Student: The target is a HicB-like antitoxin domain-containing protein from Chloroflexota.

Target sequence: MNPKHYSMLIQWDPRDNIYVVTIPELAGCRTHGDTYEEAIKNALEVIELWIEDAQKAGEPIPQPTFAA

Starting minibinder: SGLSKEEIVKELKRVIRILGASIGVSHRETEKIEDEFGEEILELPEITEEAIEKLVEKIMEKLKELAETGDEEILERQKRFGLRLMKRVLNQ

This is the structural model for those sequences.
């Protein structure tokens, strides 16, 4: 599965002046970064880790979604 | 394994960051926990899988106190995820 196919919701959190990324297709898949670019990079890494963890646990891996 | 203590501390902090974000703990509170447990790793005489499991348990207890969710299923899922991430780090 290509991590870049998953959705990213990137939100500015003014409480900590940081960007938070949520991957809505993947339960509990979140990260953050000090810049937009760093947040996206970290999100790609955490998506890979999430998928690998689900595979090793024998858990289903949600497909990327497109709402057209 | 091949990782130095410093590298293991970096990986633990990254895992704490991921876990805190996933359950709604603020970045500032998560950073405090990263620093606390990073220091605890440096003080261990030997880094074993059992020691890391105990650390992840302690980390999740602290994050749970600060979490936006009280859903025990979500918290247990994220603890299991953190344990598997750290075990993978140790088995590099």
């Amino acid at each position: 599965m290509n991590p870049k196919h998953y959705s990213m919701l990137i939100q500015w959190d003014p409480r900590d002046n940081i960007y938070v990324v949520t991957i809505p297709e993947l339960a509990g898949c979140r990260t953050h970064g000090d810049t937009y670019e760093e947040a996206i990079k970290n999100a790609l890494e955490v998506i890979e880790l999430w998928i690998e963890d689900a595979q090793k646990a024998g858990e289903p891996i949600p497909q990327p979604t497109f709402a057209a | 394994s091949g990782l130095s203590k410093e590298e293991i501390v970096k990986e633990l902090k990254r895992v704490i960051r991921i876990l805190g974000a996933s359950i709604g703990v603020s970045h500032r509170e998560t950073e405090k926990i990263e620093d606390e447990f990073g220091e605890e790793i440096l003080e261990l005489p030997e880094i074993t899988e059992e020691a890391i499991e105990k650390l992840v348990e302690k980390i999740m207890e602290k994050l749970k106190e600060l979490a936006e969710t009280g859903d025990e299923e979500i918290l247990e899922r994220q603890k299991r995820f953190g344990l598997r991430l750290m075990k993978r780090v140790l088995n590099q």

Tutor: All the structures and effects we discuss are computed predictions, untested by experiment.

Student: The first trial changes binder leucine 85 to arginine. What happens?

Tutor: The starting design has no reliable placement on the target, so Leu85 has no assignable contacts. Computed binding stays about level. The placement remains uncertain, and the start is still our baseline.

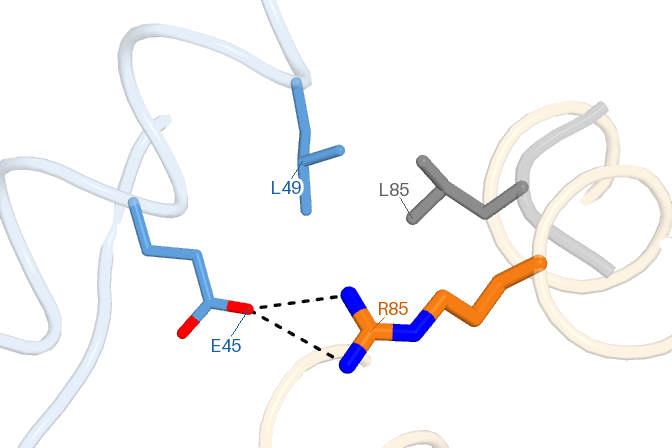
Leucine 85 to arginine near target Glu45 and Leu49, with the old side chain gray, the new one orange and target residues blue. Only one of the repeated predictions is pictured each time, with dashes for its possible hydrogen bonds; some don't hold up in repeat predictions, and the text doesn't count them.

Student: What about arginine 17 to glutamine with arginine 88 to histidine, also without known contacts?

Tutor: Expected affinity hardly moves, so neither is kept. Gln17 rests against target His32, while His88 finds no lasting partner.

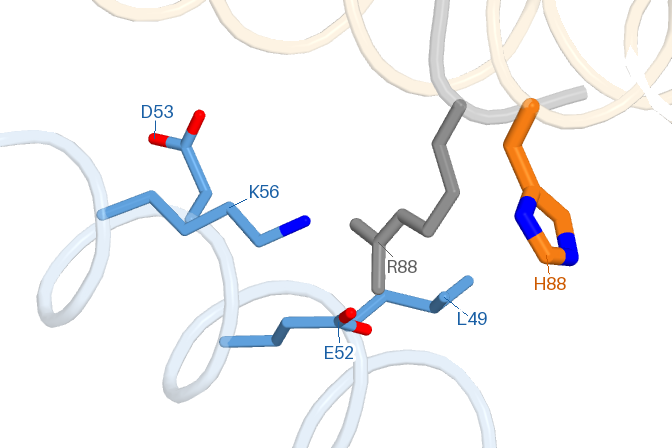
Arginine 88 to histidine, with target Leu49, Glu52, Asp53 and Lys56.

Student: And glutamine 78 to threonine, in the same unplaced binder?

Tutor: The modelled interaction is essentially unchanged. There is still no dependable pose to interpret, and the baseline stands.

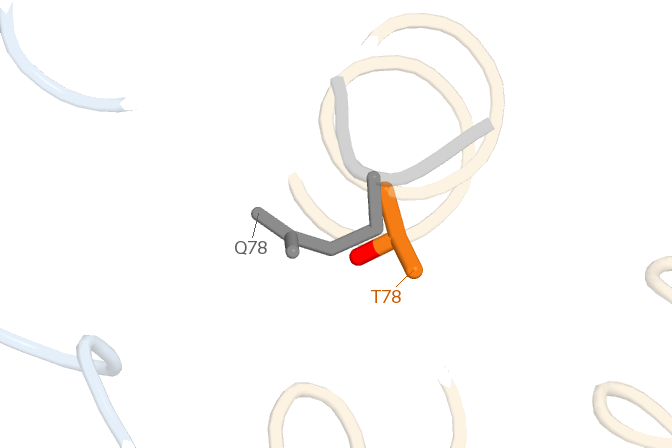
Glutamine 78 to threonine, with the old binder laid onto the new pose and no target residue close enough to draw.

Student: Next is histidine 27 to lysine, in helix 2, again with no contacts to go on.

Tutor: This is predicted to stabilize the complex and becomes the baseline. Lys27 forms a salt bridge with target Asp34 and a backbone hydrogen bond to Asp16, and lies against Asp16, Ile18 and His32. Its long stem and positive tip probably anchor the binder on this acidic patch.

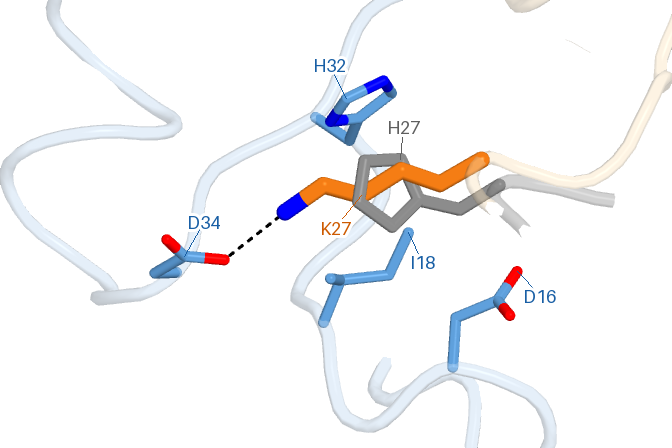
Histidine 27 to lysine, with target Asp16, Ile18, His32 and Asp34.

Student: With those contacts in place, what does lysine 27 to glutamate do?

Tutor: Computed binding goes down, so Lys27 stays. The binder loses its defined placement, plausibly because target Asp16 and Asp34 repel glutamate.

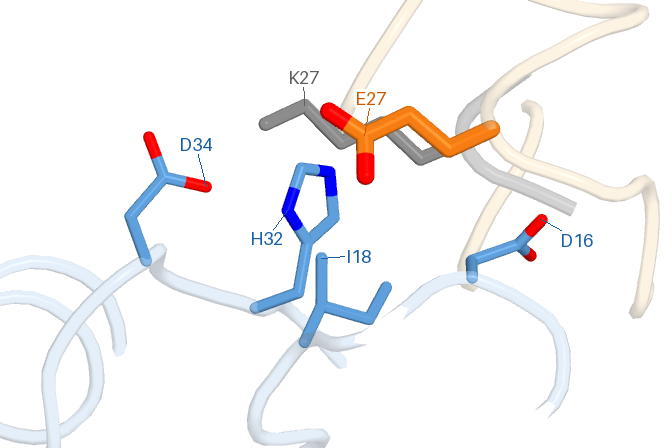
Lysine 27 to glutamate, with target Asp16, Ile18, His32 and Asp34.

Student: Now leucine 12 to methionine, isoleucine 23 to leucine and isoleucine 74 to leucine. None of the old residues steadily touches the target.

Tutor: The modelled interaction gets much stronger, and all three are kept. Only Leu74, in helix 4, grazes the target, at Ala27 and Gly28. Binder Arg80 loses its salt bridge to target Asp53, and binder Arg84 its packing there. These contacts don't explain the gain, and no single replacement can take credit.

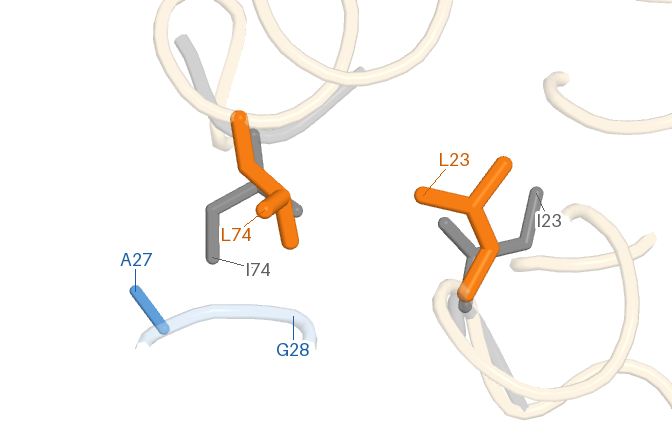
Isoleucines 74 and 23 to leucine, with target Ala27 and Gly28.

Student: Binder Ser22, in helix 1, brushes target Gly28 and Arg30. How does serine 22 to valine fare?

Tutor: It is expected to reduce affinity sharply and is dropped. No reliable pose remains; perhaps a branched side chain needs more room than this spot offers.

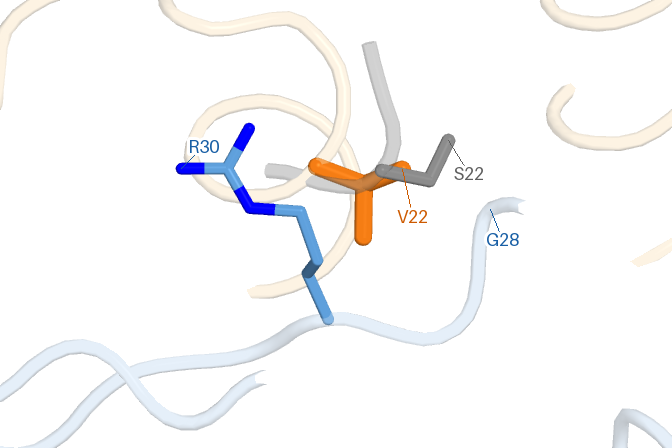
Serine 22 to valine, with target Gly28 and Arg30.

Student: And serine 22 to aspartate, at that same light contact?

Tutor: Computed binding falls steeply, so serine stays. The placement again becomes uncertain. Aspartate may be too large, and its charge costly to bury.

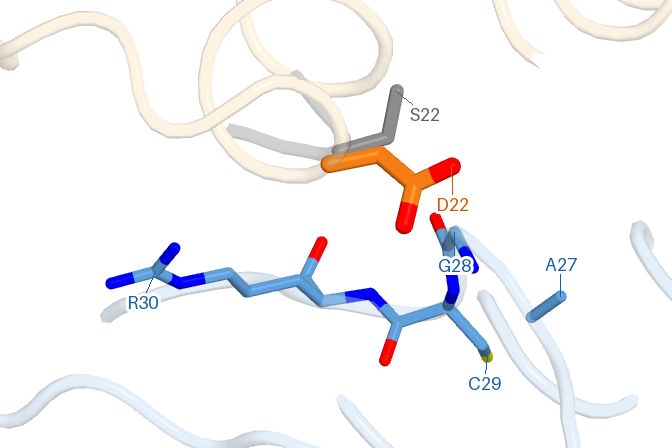
Serine 22 to aspartate, laid onto the earlier pose beside target Ala27, Gly28, Cys29 and Arg30.

Student: Binder Arg84, in helix 4, has a salt bridge to target Asp53. What about arginine 84 to lysine?

Tutor: It is predicted to destabilize the complex greatly and is discarded. Lys84 loses the bridge and sits near target Lys56, so its unpaired charge probably meets repulsion. Binder Arg80 picks up target Asp53, while binder Lys27 leaves target His32.

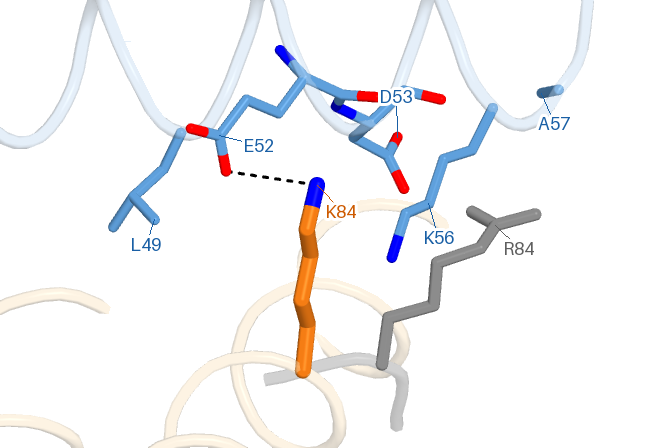
Arginine 84 to lysine, with target Glu52, Asp53 and Lys56.

Student: Then alanine 21 to glutamine, where helix 1 rests on target Thr31?

Tutor: The modelled interaction gets much weaker, so alanine remains. Gln21 additionally reaches target Val20, and helix 4 gains contacts, but binder Lys27 loses target Ile18, His32 and Asp34. The extra bulk seems to pry that anchor away.

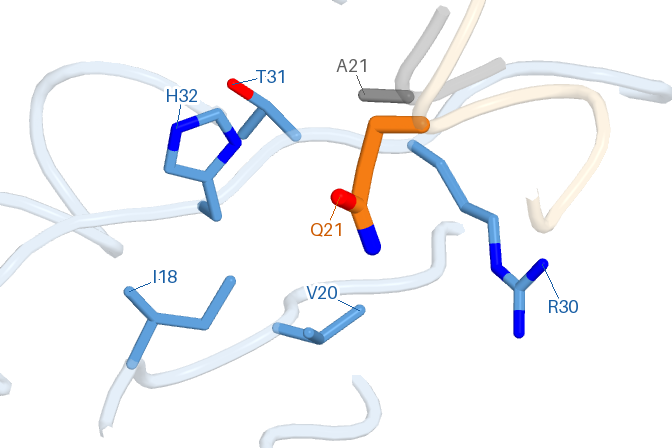
Alanine 21 to glutamine, with target Ile18, Val20, Thr31 and His32.

Student: Binder Arg88 pairs with target Glu52. What comes of arginine 88 to lysine?

Tutor: Computed binding goes up, giving a new baseline. Lys88 keeps the salt bridge, binder Arg80 now bridges to target Asp53 and touches Ala57, and binder Arg84 settles against Asp53. The shorter side chain may let helix 4 sit more snugly.

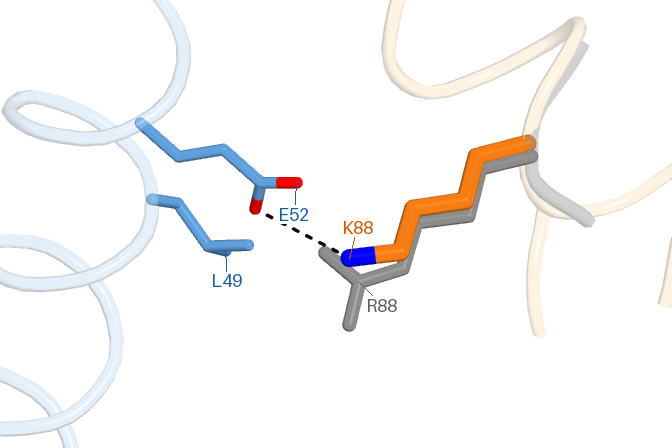
Arginine 88 to lysine, with target Leu49 and Glu52.

Student: Next come serine 22 to leucine and glutamine 78 to methionine. Ser22 now hydrogen-bonds to the backbone of target Gly28, and Gln78 skims target Ala27 and Gly28.

Tutor: The pair is expected to reduce affinity greatly, and neither is kept. Both reach target Trp50, with Leu22 also against Cys29, Arg30 and Val46. But the binder shifts, loosening its Lys27 anchor and bringing like charges together. Crowding at position 22 is plausible, though this trial doesn't isolate it.

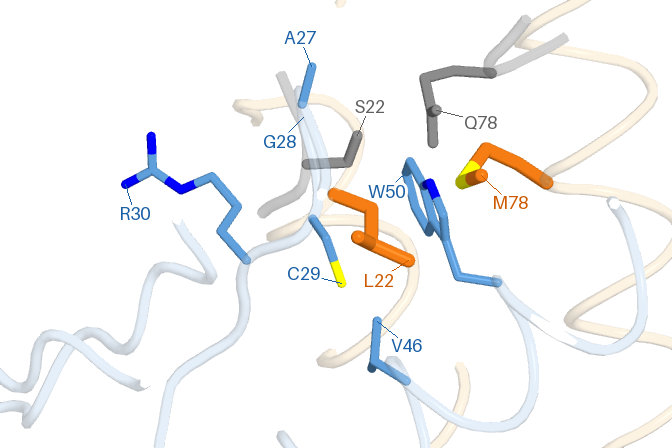
Serine 22 to leucine and glutamine 78 to methionine, with target Gly28, Arg30, Val46 and Trp50.

Student: What about arginine 28 to glutamine with arginine 84 to lysine? Arg28 just reaches target Asp16; Arg84 bridges to target Asp53 and lies against Lys56.

Tutor: Computed binding drops a long way, and the baseline holds. There is no trustworthy pose to read, though Lys84 is a suspect given its earlier result alone.

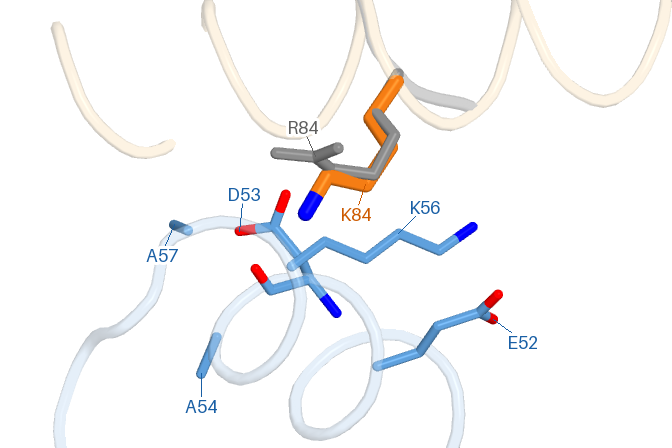
Arginine 84 to lysine, laid onto the earlier pose beside target Glu52, Asp53 and Lys56.

Student: Now serine 26 to glutamate, glutamine 78 to methionine and phenylalanine 81 to isoleucine. On the target, the loop's Ser26 grazes Asp16, Gln78 skims Ala27 and Gly28, and Phe81 covers Leu49, Trp50 and Asp53.

Tutor: Together they are predicted to destabilize the complex and are set aside. Met78 has no steady partner, Ile81 lacks the Trp50 contact, and Glu26 sits near target Asp16. Repulsion there might explain why binder Lys27 slips off target Ile18 and His32, but the three effects can't be separated.

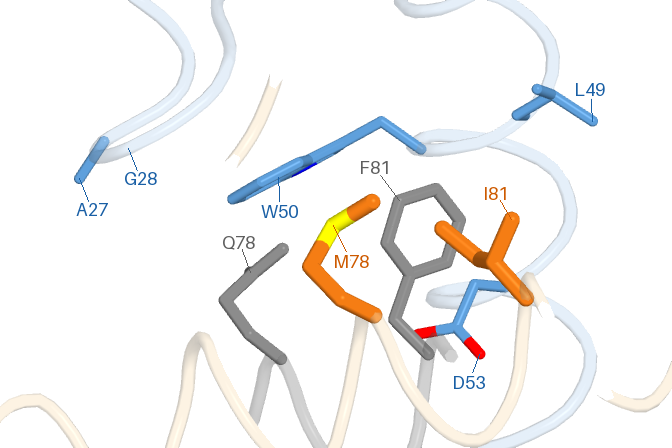
Phenylalanine 81 to isoleucine and glutamine 78 to methionine, with target Gly28, Leu49, Trp50 and Asp53.

Student: And arginine 17 to phenylalanine with arginine 84 to methionine? Arg17 leans on target His32, and Arg84 still meets target Asp53 and Lys56.

Tutor: They are expected to enhance affinity, and both join the baseline. Phe17 keeps the His32 contact, Met84 lies against target Glu52 and Asp53, and binder Arg14 gains a hydrogen bond to target Asn42. An aromatic ring may suit histidine, and neutral methionine would avoid repelling Lys56; either could contribute.

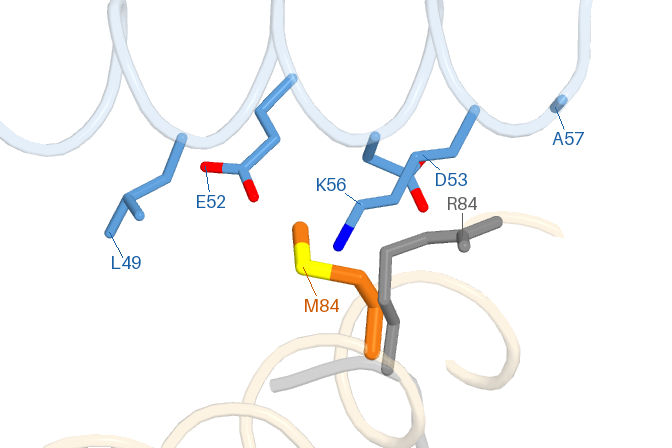
Arginine 84 to methionine, with target Leu49, Glu52, Asp53 and Lys56.

Student: Binder Ala21 still sits on target Thr31. How about alanine 21 to methionine?

Tutor: The modelled interaction weakens greatly, so Ala21 stays. Met21 touches target Val20 and makes a backbone hydrogen bond to Arg30, but binder Lys27 loses target Ile18 and His32, and binder Arg14 loses target Asn42. As with glutamine, size is the likely problem.

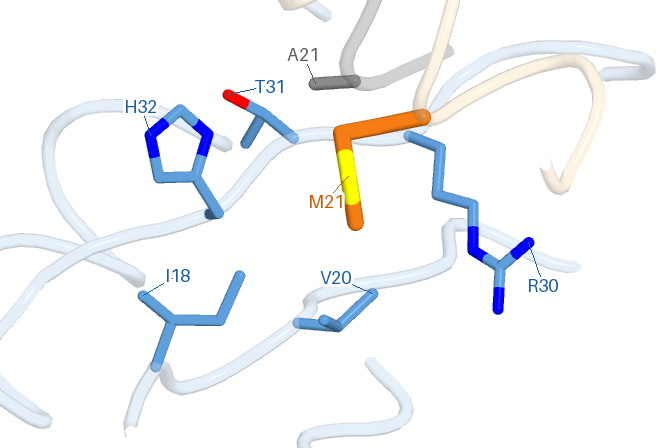
Alanine 21 to methionine, with target Val20, Arg30, Thr31 and His32.

Student: Binder Arg77 lies on target Trp50 and bridges to Asp53 and Glu59. What does arginine 77 to lysine do?

Tutor: Computed binding goes down, and arginine is retained. Lys77 keeps Trp50 and Asp53 but misses Glu59, probably for lack of arginine's reach and broad charged tip.

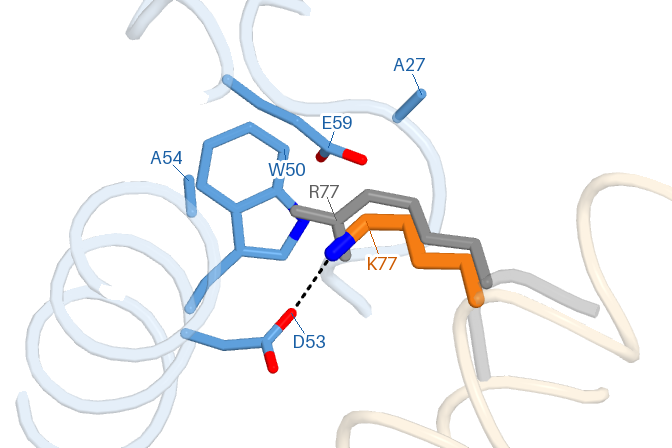
Arginine 77 to lysine, with target Trp50, Asp53 and Glu59.

Student: What about serine 22 to valine on this baseline, where serine lightly touches target Gly28 and Arg30?

Tutor: It is predicted to destabilize the complex severely and isn't kept. Val22 presses on Gly28, and binder Met84 loses target Glu52. That again suggests a tight space.

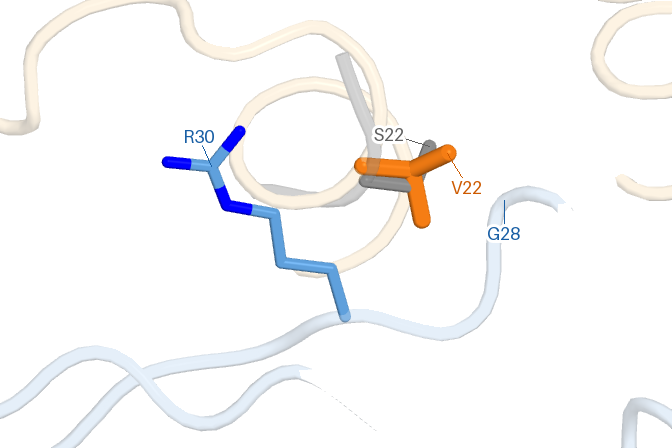
Serine 22 to valine, beside target Gly28 and Arg30.

Student: And phenylalanine 81 to isoleucine alone? The ring now touches target Val46, Leu49, Trp50 and Asp53.

Tutor: The modelled interaction gets stronger, and the replacement is kept. Ile81 retains only Leu49 and Asp53, and some contacts elsewhere go, but binder Phe17, Ile18 and Leu74 gain packing on target Asn42, Leu49 and Gly28, respectively. A smaller side chain may let its neighbours settle closer.

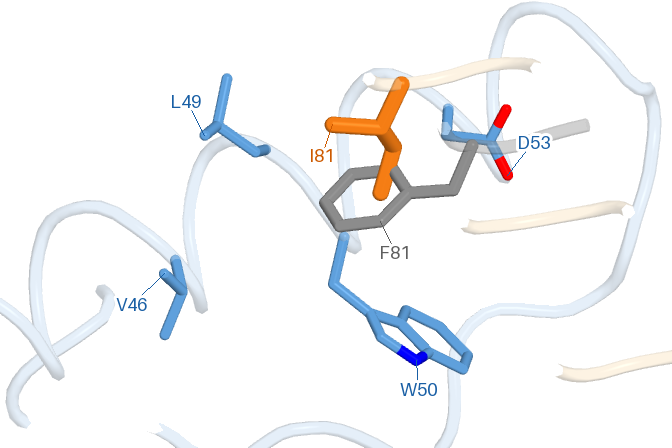
Phenylalanine 81 to isoleucine, with target Val46, Leu49, Trp50 and Asp53.

Student: Which design is best overall?

Tutor: This last one, with a confidently modelled interface and computed binding far above the start: SGLSKEEIVKEMKRVIFILGASLGVSKRETEKIEDEFGEEILELPEITEEAIEKLVEKIMEKLKELAETGDEELLERQKRIGLMLMKKVLNQ

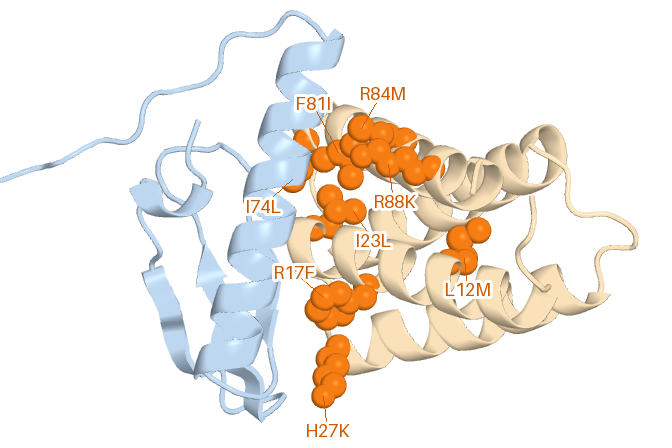
The final complex, with the target pale blue, the binder pale orange and side chains that differ from the start as orange spheres.

Student: So what does this target want from a binder?

Tutor: The predictions favor positive side chains facing its acidic residues: binder Lys27 at target Asp34, Arg14 at Glu45, Arg80 at Asp53 and Glu59, and Lys88 at Glu52. Binder position 77, against target Trp50, does better with arginine than lysine.

They also favor nonpolar packing: binder Ile18, Ile81 and Leu85 around target Leu49, Phe17 on His32, Leu74 on Gly28, and Met84 beside Glu52 and Lys56.

On the binder, they argue against lysine at 84, negative charge at 27 and possibly 26, and anything larger than Ala21 or Ser22, even when the extra bulk makes new contacts.